Mutating a nanobody against a YcgL domain protein

The target is D6717_12510, a YcgL domain-containing protein from Gammaproteobacteria. Its site combines helices, loops and strand residues, mixing charged side chains with hydrophobic ones.

Target sequence: MQCYVYRSSRKADTYVYLPRKDDFSDIPEELMRILGRLEFALEFELTPERRLAQEDPQQVLRSLEERGFHLQMPPQNEAPL

Starting nanobody: QVQLQESGGGLVQAGGSLRLSCAASGSTEGVLYYDWDRQAPGKQRELVATIIGPILIDYADSVKGRFTISRDNAKNTVYLQMNSLKPEDTAVYYCNARKILRGKRSINYWGQGTQVTVSS

Modelled complex:
């Protein structure tokens, strides 16, 4: 499926994946407020076999199907105590 | 499908600290939000802190700088560290887990709550 990636203006190294370009309608308003402006970064074809730098492609596909978006955050540096 | 068990509540003097825990079990895959809410006698339930994924955090103004939410993914547990406690913080504290679905819908799972009492 075609996947559209947006970068958060407020949160470093934080991205949202969408199944339709510029369709933010499934993202909760609280999350939109935290992320700020979403800037289009790239699009690609997502398959279960697609290698991604930091994400599991099958998990991304499930998120897109169930929630309508996927949230990618940076690797956790301040891990829970 | 998701079970939450809060612990760590109790009686503490003003200025003291407590650490609340929320142990999550069951089908926690797909939970995006964990929240701490509180309800004082005669008041409406209020959101205290939220953690979205591992690191996106928001607090109610009344607790900023005093309370810290965190998450231990290995233990499937969410914490609320409460410092500089005031009598006004006296409430039952509830853990909530939210799965987000298409159309901005959510499924909410609640724990039974843990009592926090702050004496002056």
């Amino acid at each position: 499926m075609q996947c559209y990636v947006y970068r958060s203006s407020r949160k470093a190294d934080t991205y949202v994946y969408l199944p339709r370009k510029d369709d933010f309608s499934d993202i909760p308003e609280e999350l939109m407020r935290i992320l700020g402006r979403l800037e289009f970064a790239l699009e690609f074809e997502l398959t279960p076999e697609r290698r991604l730098a930091q994400e599991d492609p099958q998990q991304v596909l499930r998120s897109l199907e169930e929630r309508g978006f996927h949230l990618q955050m940076p690797p956790q540096n301040e891990a829970p105590l | 499908q998701v079970q939450l068990q809060e612990s760590g509540g109790g009686l503490v003097q003003a200025g003291g600290s407590l650490r609340l825990s929320c142990a999550a079990s069951g089908s926690t895959e797909g939970v995006l939000y964990y929240d701490w809410d509180r309800q004082a006698p005669g008041k409406q339930r209020e959101l205290v802190a939220t953690i979205i994924g591992p690191i996106l955090i928001d607090y109610a103004d009344s607790v900023k700088g005093r309370f810290t939410i965190s998450r231990d993914n290995a233990k499937n547990t969410v914490y609320l560290q409460m410092n500089s406690l005031k009598p006004e913080d006296t409430a039952v504290y509830y853990c909530n887990a939210r799965k987000i679905l298409r159309g901005k819908r959510s499924i909410n799972y609640w724990g039974q709550g843990t009592q926090v009492t702050v004496s002056s």

The structures here are models, so read every effect on binding as a prediction, not a measurement. Numbering is sequential along each chain. All mutations are in the binder, and each trial is compared with the parent sequence, the best design so far.

The first trial combines p.Gly53Leu and p.Arg98Glu. In CDR2, Gly53 grazes target Met73, while Arg98 in CDR3 forms a salt bridge with target Glu30. The variant's predicted grip is looser than before, and no reliable pose emerges. Charge repulsion at 98 or bulk at 53 could be responsible.

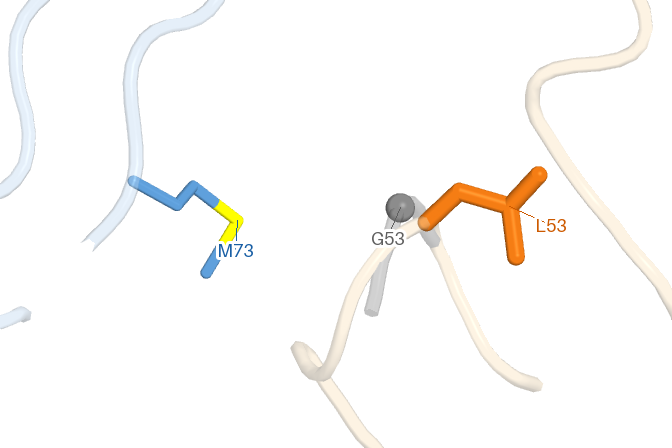
Binder p.Gly53Leu near target Met73, with the old side chain gray, the new one orange and target residues blue. Dashes in these pictures mark polar contacts in a single prediction; the description keeps to bonds found in a majority of the models.

Trial 2 makes p.Lys104Arg in CDR3. The lysine lies against target Asp26, Ile27 and Pro28 and pairs with target Glu29. The variant is predicted to roughly match the parent sequence and is not kept. Arginine adds hydrogen bonds to the backbone of target Ser25 and Ile27 but loses the salt bridge, perhaps an even trade.

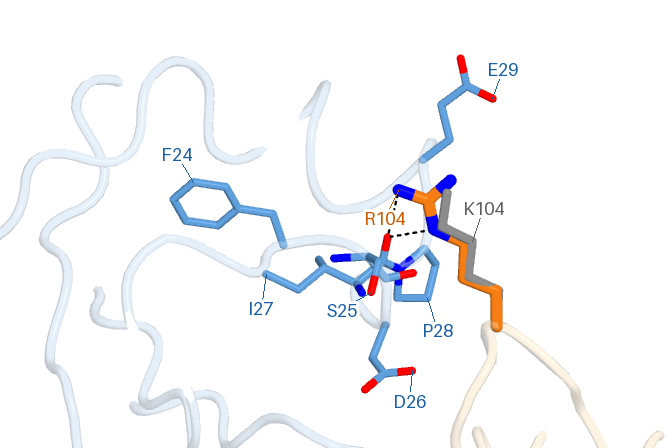
Binder p.Lys104Arg beside target residues Phe24 to Glu29.

Trial 3 pairs p.Lys104Arg with p.Pro54Tyr in CDR2, where proline rests on target Met73 and Gln76. With both, engagement will likely be enhanced, and this becomes the parent sequence. Tyr54 keeps that packing and adds hydrogen bonds to the backbone of target Pro74 and Gln76, while Arg104 now makes both its backbone bonds and the salt bridge. Since arginine alone changed little, tyrosine probably drives the gain.

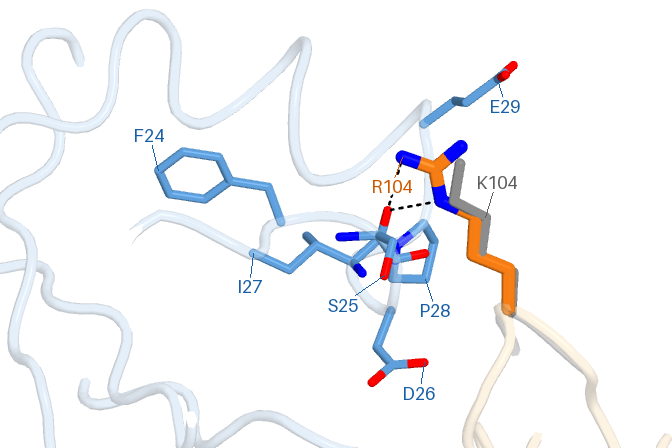
Binder p.Lys104Arg with target residues Phe24 to Glu29.

Trial 4 introduces p.Leu56Phe and p.Leu101Asp. Leu56 in CDR2 nestles against target Lys11, Ile34 and Leu71, and Leu101 in CDR3 skims target Glu66 and Arg67. Predicted binding goes down sharply, with no dependable pose. The ring may crowd its site, or aspartate may repel target Glu66.

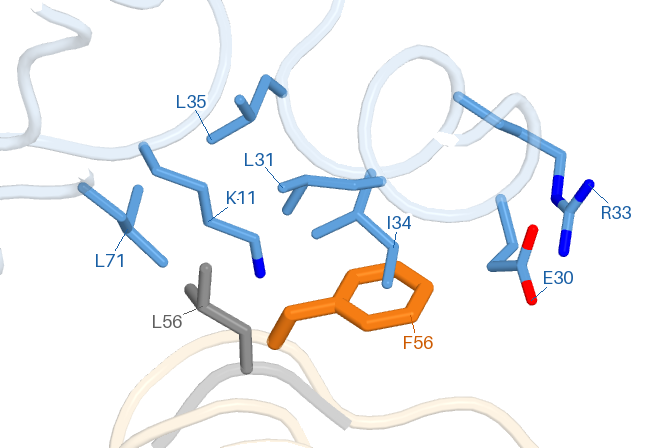
Binder p.Leu56Phe, overlaid on the parent's pose, near target Lys11, Ile34 and Leu71.

Trial 5 changes the same lightly touching Leu101 with p.Leu101Arg. The modelled grip is no tighter or looser, so the parent sequence stays. Arginine also only brushes target Glu66 and Arg67, suggesting that its charge finds no firm partner.

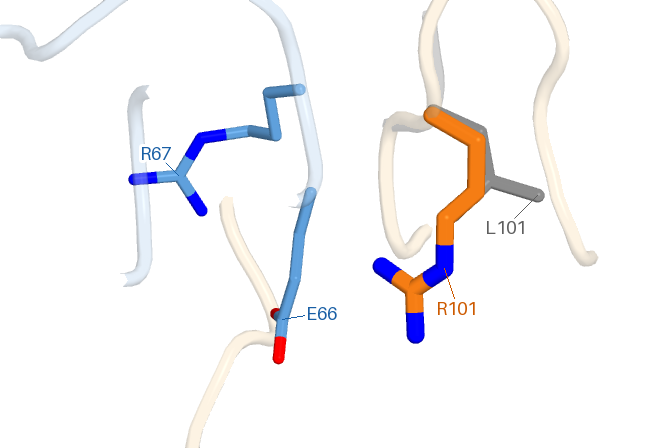
Binder p.Leu101Arg near target Glu66 and Arg67.

Trial 6 tests p.Arg102His in CDR3. Arg102 hydrogen-bonds to the backbone of target Leu64, Glu65 and Glu66 and lies on target Arg67 and Gly68, close to the like charge of target Arg20. The variant is predicted to underperform the parent. Histidine keeps those bonds and adds one to target Asp26, although binder Ile55 loses target Met73. The local contacts do not explain the decline.

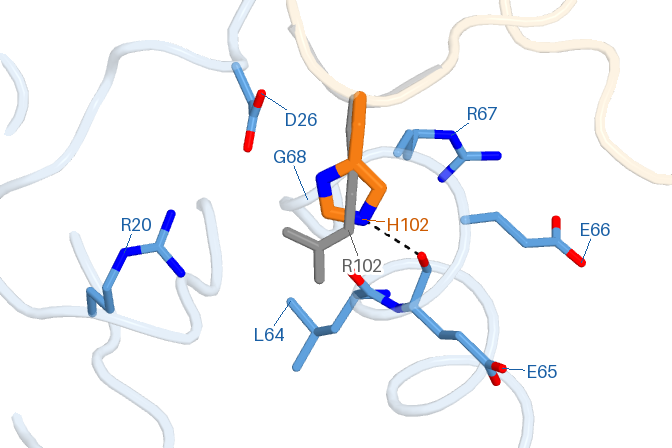
Binder p.Arg102His among target Arg20, Asp26 and Leu64 to Gly68.

Trial 7 shortens the same arginine with p.Arg102Ala. Engagement will likely be impaired. At this position only the backbone-to-backbone bond with target Glu66 survives, though binder Tyr54 gains contact with target Pro75. Both replacements suggest that arginine's reach or charge suits this acidic helix end.

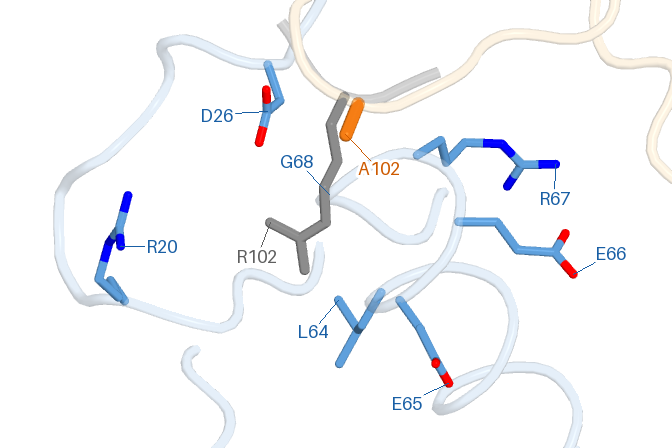
Binder p.Arg102Ala among target Arg20, Asp26 and Leu64 to Gly68.

Trial 8 combines p.Tyr54Pro and p.Ile100Phe. Tyr54 bonds to the backbone of target Pro74 and Gln76, and Ile100 in CDR3 sits against target Pro28, Arg67 and Phe69. Predicted binding falls steeply, and the pose is unresolved. Proline cannot make tyrosine's bonds, and phenylalanine may be too large for isoleucine's niche.

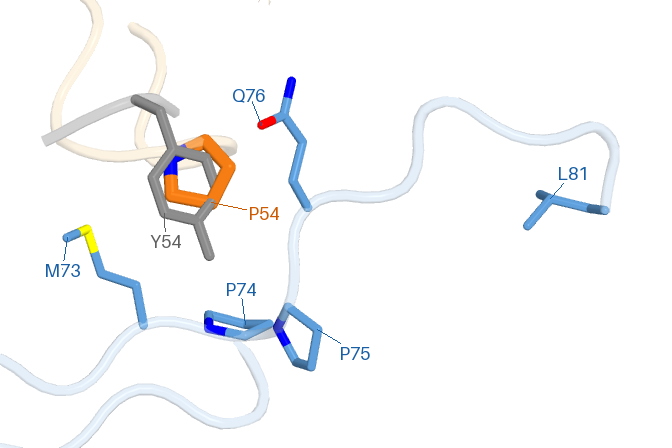
Binder p.Tyr54Pro beside target Met73 to Gln76.

Trial 9 makes p.Asp58Thr and p.Arg104Lys. Asp58 in CDR2 pairs with target Arg33, while Arg104 spans target Ser25 to Glu29. The predicted grip is about the same, and neither mutation is kept. Thr58 trades the salt bridge for packing against target Ile34, and Lys104 touches only target Asp26 and Ile27. The lost polar contacts may be dispensable, or offset by the new packing.

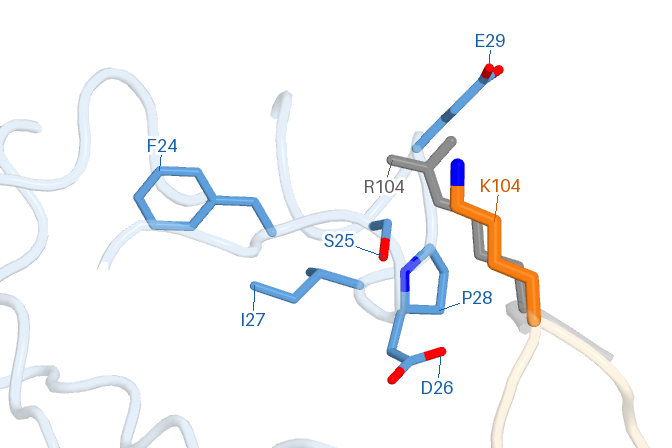
Binder p.Arg104Lys beside target residues Phe24 to Glu29.

Trial 10 brings in p.Ile52Phe and p.Tyr54Thr. Ile52 in CDR2 contacts target Leu31, and Tyr54 lies along target Met73 to Gln76. The variant is predicted to fall far behind the parent and has no convincing pose. Threonine probably lacks tyrosine's reach, and a ring at 52 may not fit.

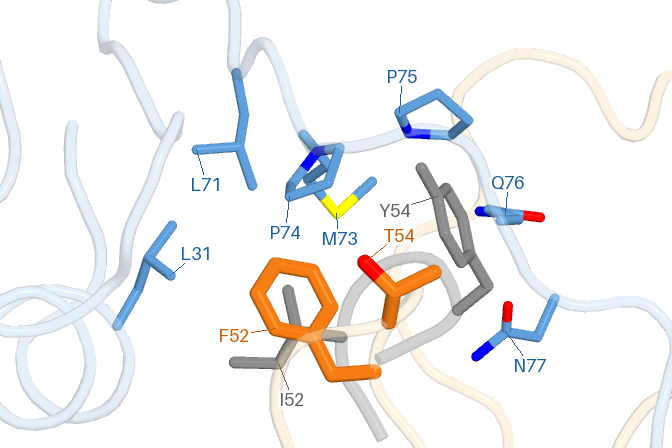
Binder p.Ile52Phe and p.Tyr54Thr near target Leu31 and Met73 to Gln76.

Trial 11 joins p.Glu29Ser to p.Tyr54Pro. Binder Glu29 in CDR1 has no stable contact in this parent, whereas Tyr54 both packs and hydrogen-bonds. Engagement will likely be weakened. Ser29 finds no partner either, binder Leu56 regains target Met73, and Pro54 retains the packing without the bonds. Their loss is a plausible cause, though serine may contribute.

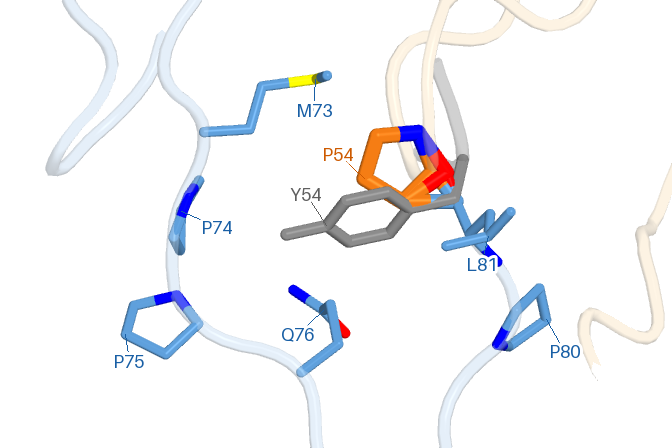
Binder p.Tyr54Pro near target Met73 to Gln76, Pro80 and Leu81.

Trial 12 tries p.Leu101Val and p.Arg104His. Leu101 skims target Glu66 and Arg67, and Arg104 bonds to the loop around target Asp26. Computed binding drops heavily, leaving no trustworthy pose. Shorter, mostly neutral histidine may fail to hold that acidic loop, or branched valine may distort CDR3.

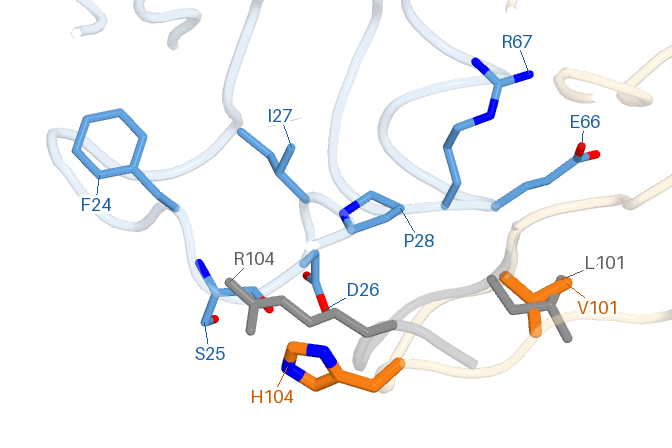
Binder p.Leu101Val and p.Arg104His near target Phe24 to Pro28, Glu66 and Arg67.

Trial 13 makes only p.Gly53Ala, at the glycine that grazes target Met73. The predicted grip is far looser, with no settled pose. Since one methyl group is enough to do this, CDR2 probably needs glycine's small size or its access to unusual backbone angles.

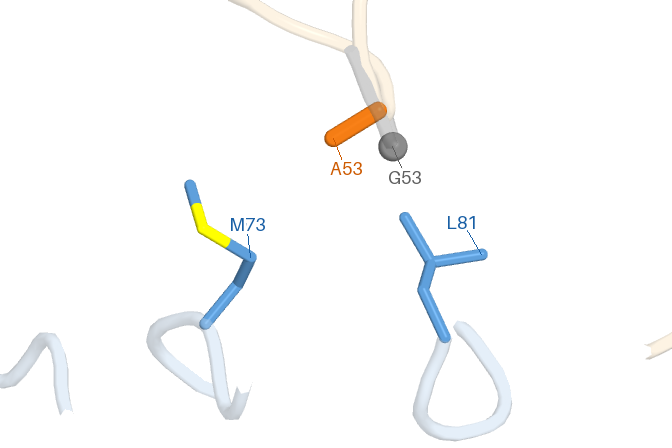
Binder p.Gly53Ala near target Met73 and Leu81.

Trial 14 combines p.Ile100His and p.Arg104Gln. Both old residues touch target Pro28, with Ile100 also reaching target Phe69 and Arg104 target Glu29. The variant is predicted to underperform the parent by a wide margin, and its pose is uncertain. A polar ring in a hydrophobic niche and a lost positive charge are both plausible causes.

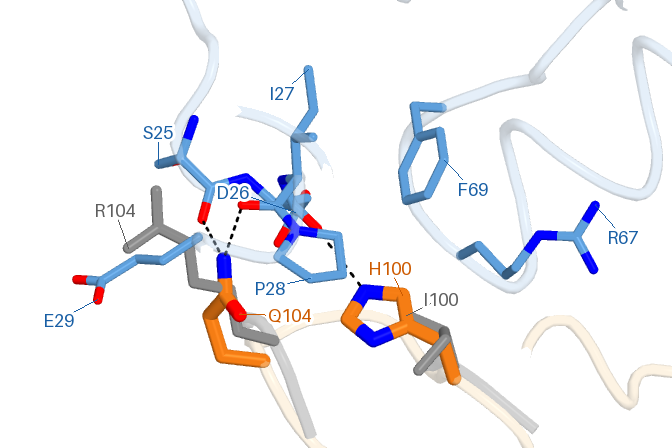
Binder p.Ile100His and p.Arg104Gln near target Ser25 to Glu29, Arg67 and Phe69.

Trial 15 makes p.Tyr33Phe in CDR1, where the ring leans on target Pro28 and Glu30. Engagement will likely be enhanced, and the variant becomes the parent sequence. Phenylalanine keeps the same contacts, so they do not explain the gain. Perhaps it avoids the cost of burying an unpaired hydroxyl.

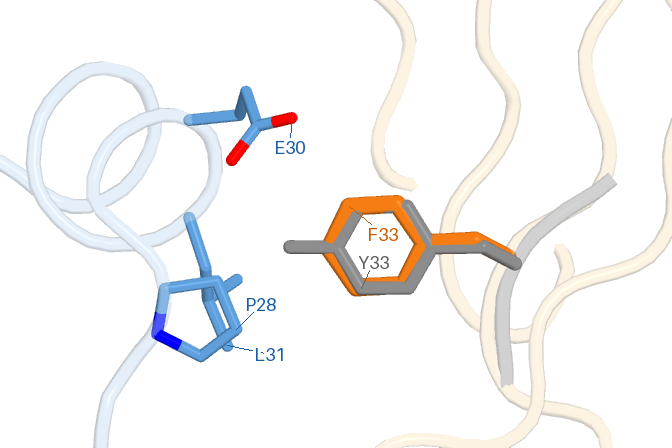
Binder p.Tyr33Phe beside target Pro28, Glu30 and Leu31.

Trial 16 pairs p.Leu56Phe with p.Gly103Ala. Leu56 meets target Lys11, Ile34 and Leu71, and the backbone of Gly103 in CDR3 bonds to target Asp26. Predicted binding goes down. Phe56 additionally reaches target Thr14 and Met73, and Ala103 keeps the bond. More contact need not mean a better fit, and either mutation may introduce strain.

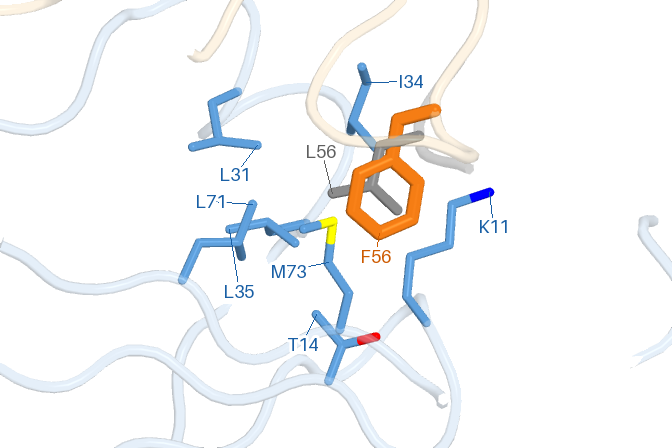
Binder p.Leu56Phe among target Lys11, Thr14, Ile34, Leu71 and Met73.

Trial 17 introduces p.Tyr34Trp and p.Ile57Thr. Binder Tyr34 in CDR1 has no lasting target contact, and Ile57 in CDR2 just brushes target Ile34. The predicted grip is tighter, and both mutations enter the parent sequence. Neither new residue gains a contact, so one or both may act by supporting the binder's own loops.

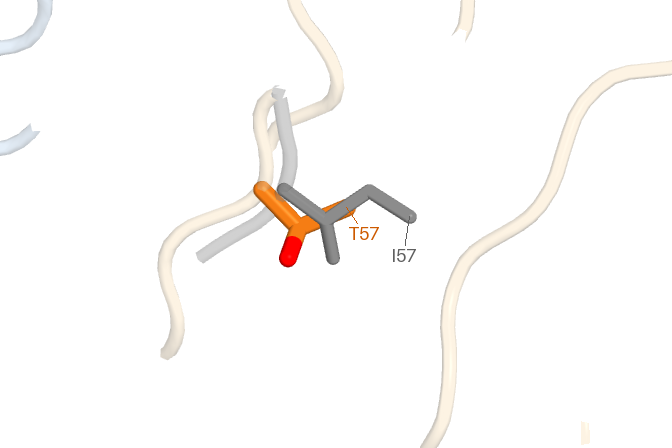
Binder p.Ile57Thr, with no target residue close enough to draw.

Trial 18 makes p.Glu29Asp and p.Gly53Arg. In this parent, binder Glu29 pairs with target Arg62, and Gly53 grazes target Met73. The variant is predicted to trail the parent by far. Arg53 bonds to the backbone of target Leu71, lies against target Met73 and pairs with target Glu78, but Asp29 loses the salt bridge and binder Ile55 loses target Pro74. Replacing glycine may again disturb CDR2, although the shorter acid could share the blame.

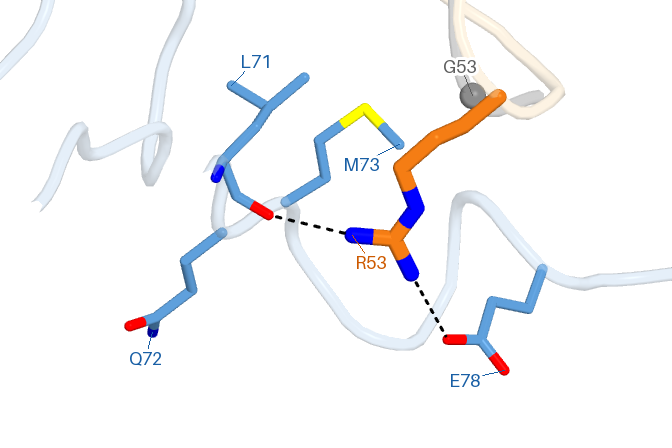
Binder p.Gly53Arg near target Leu71, Gln72, Met73 and Glu78.

The best design overall comes from trial 17 and carries p.Tyr33Phe, p.Tyr34Trp, p.Pro54Tyr, p.Ile57Thr and p.Lys104Arg. It is predicted to bind far better than the starting nanobody, with moderate confidence in the modelled interface.

Final sequence: QVQLQESGGGLVQAGGSLRLSCAASGSTEGVLFWDWDRQAPGKQRELVATIIGYILTDYADSVKGRFTISRDNAKNTVYLQMNSLKPEDTAVYYCNARKILRGRRSINYWGQGTQVTVSS

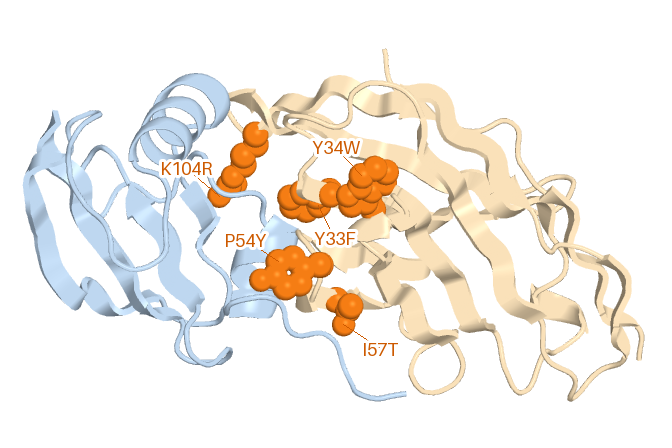
The final complex, with the target pale blue, the binder pale orange and the changed side chains as orange spheres.

For this target, the predictions favor a hydrophobic center with polar edges. Binder Ile52, Ile55 and Leu56 cover the patch around target Leu31, Ile34, Leu71 and Met73, while binder Leu32, Phe33 and Ile100 cover target Pro28 and Phe69. Tyrosine suits position 54, where it can both pack and bond to the target backbone. Position 102 prefers arginine, and 104 accepts arginine or lysine. Binder Glu29, Asp58 and Arg98 complement target Arg62, Arg33 and Glu30, though the bridge from 58 appears replaceable. Trp34 and Thr57 are favored as a pair, despite little direct contact.

The clearest things to avoid are replacing binder Gly53 or shortening Arg102. Rings at 52, 56 and 100, acids at 98 and 101, and neutral residues at 104 also accompany weaker predicted binding, but each was tested only alongside another mutation.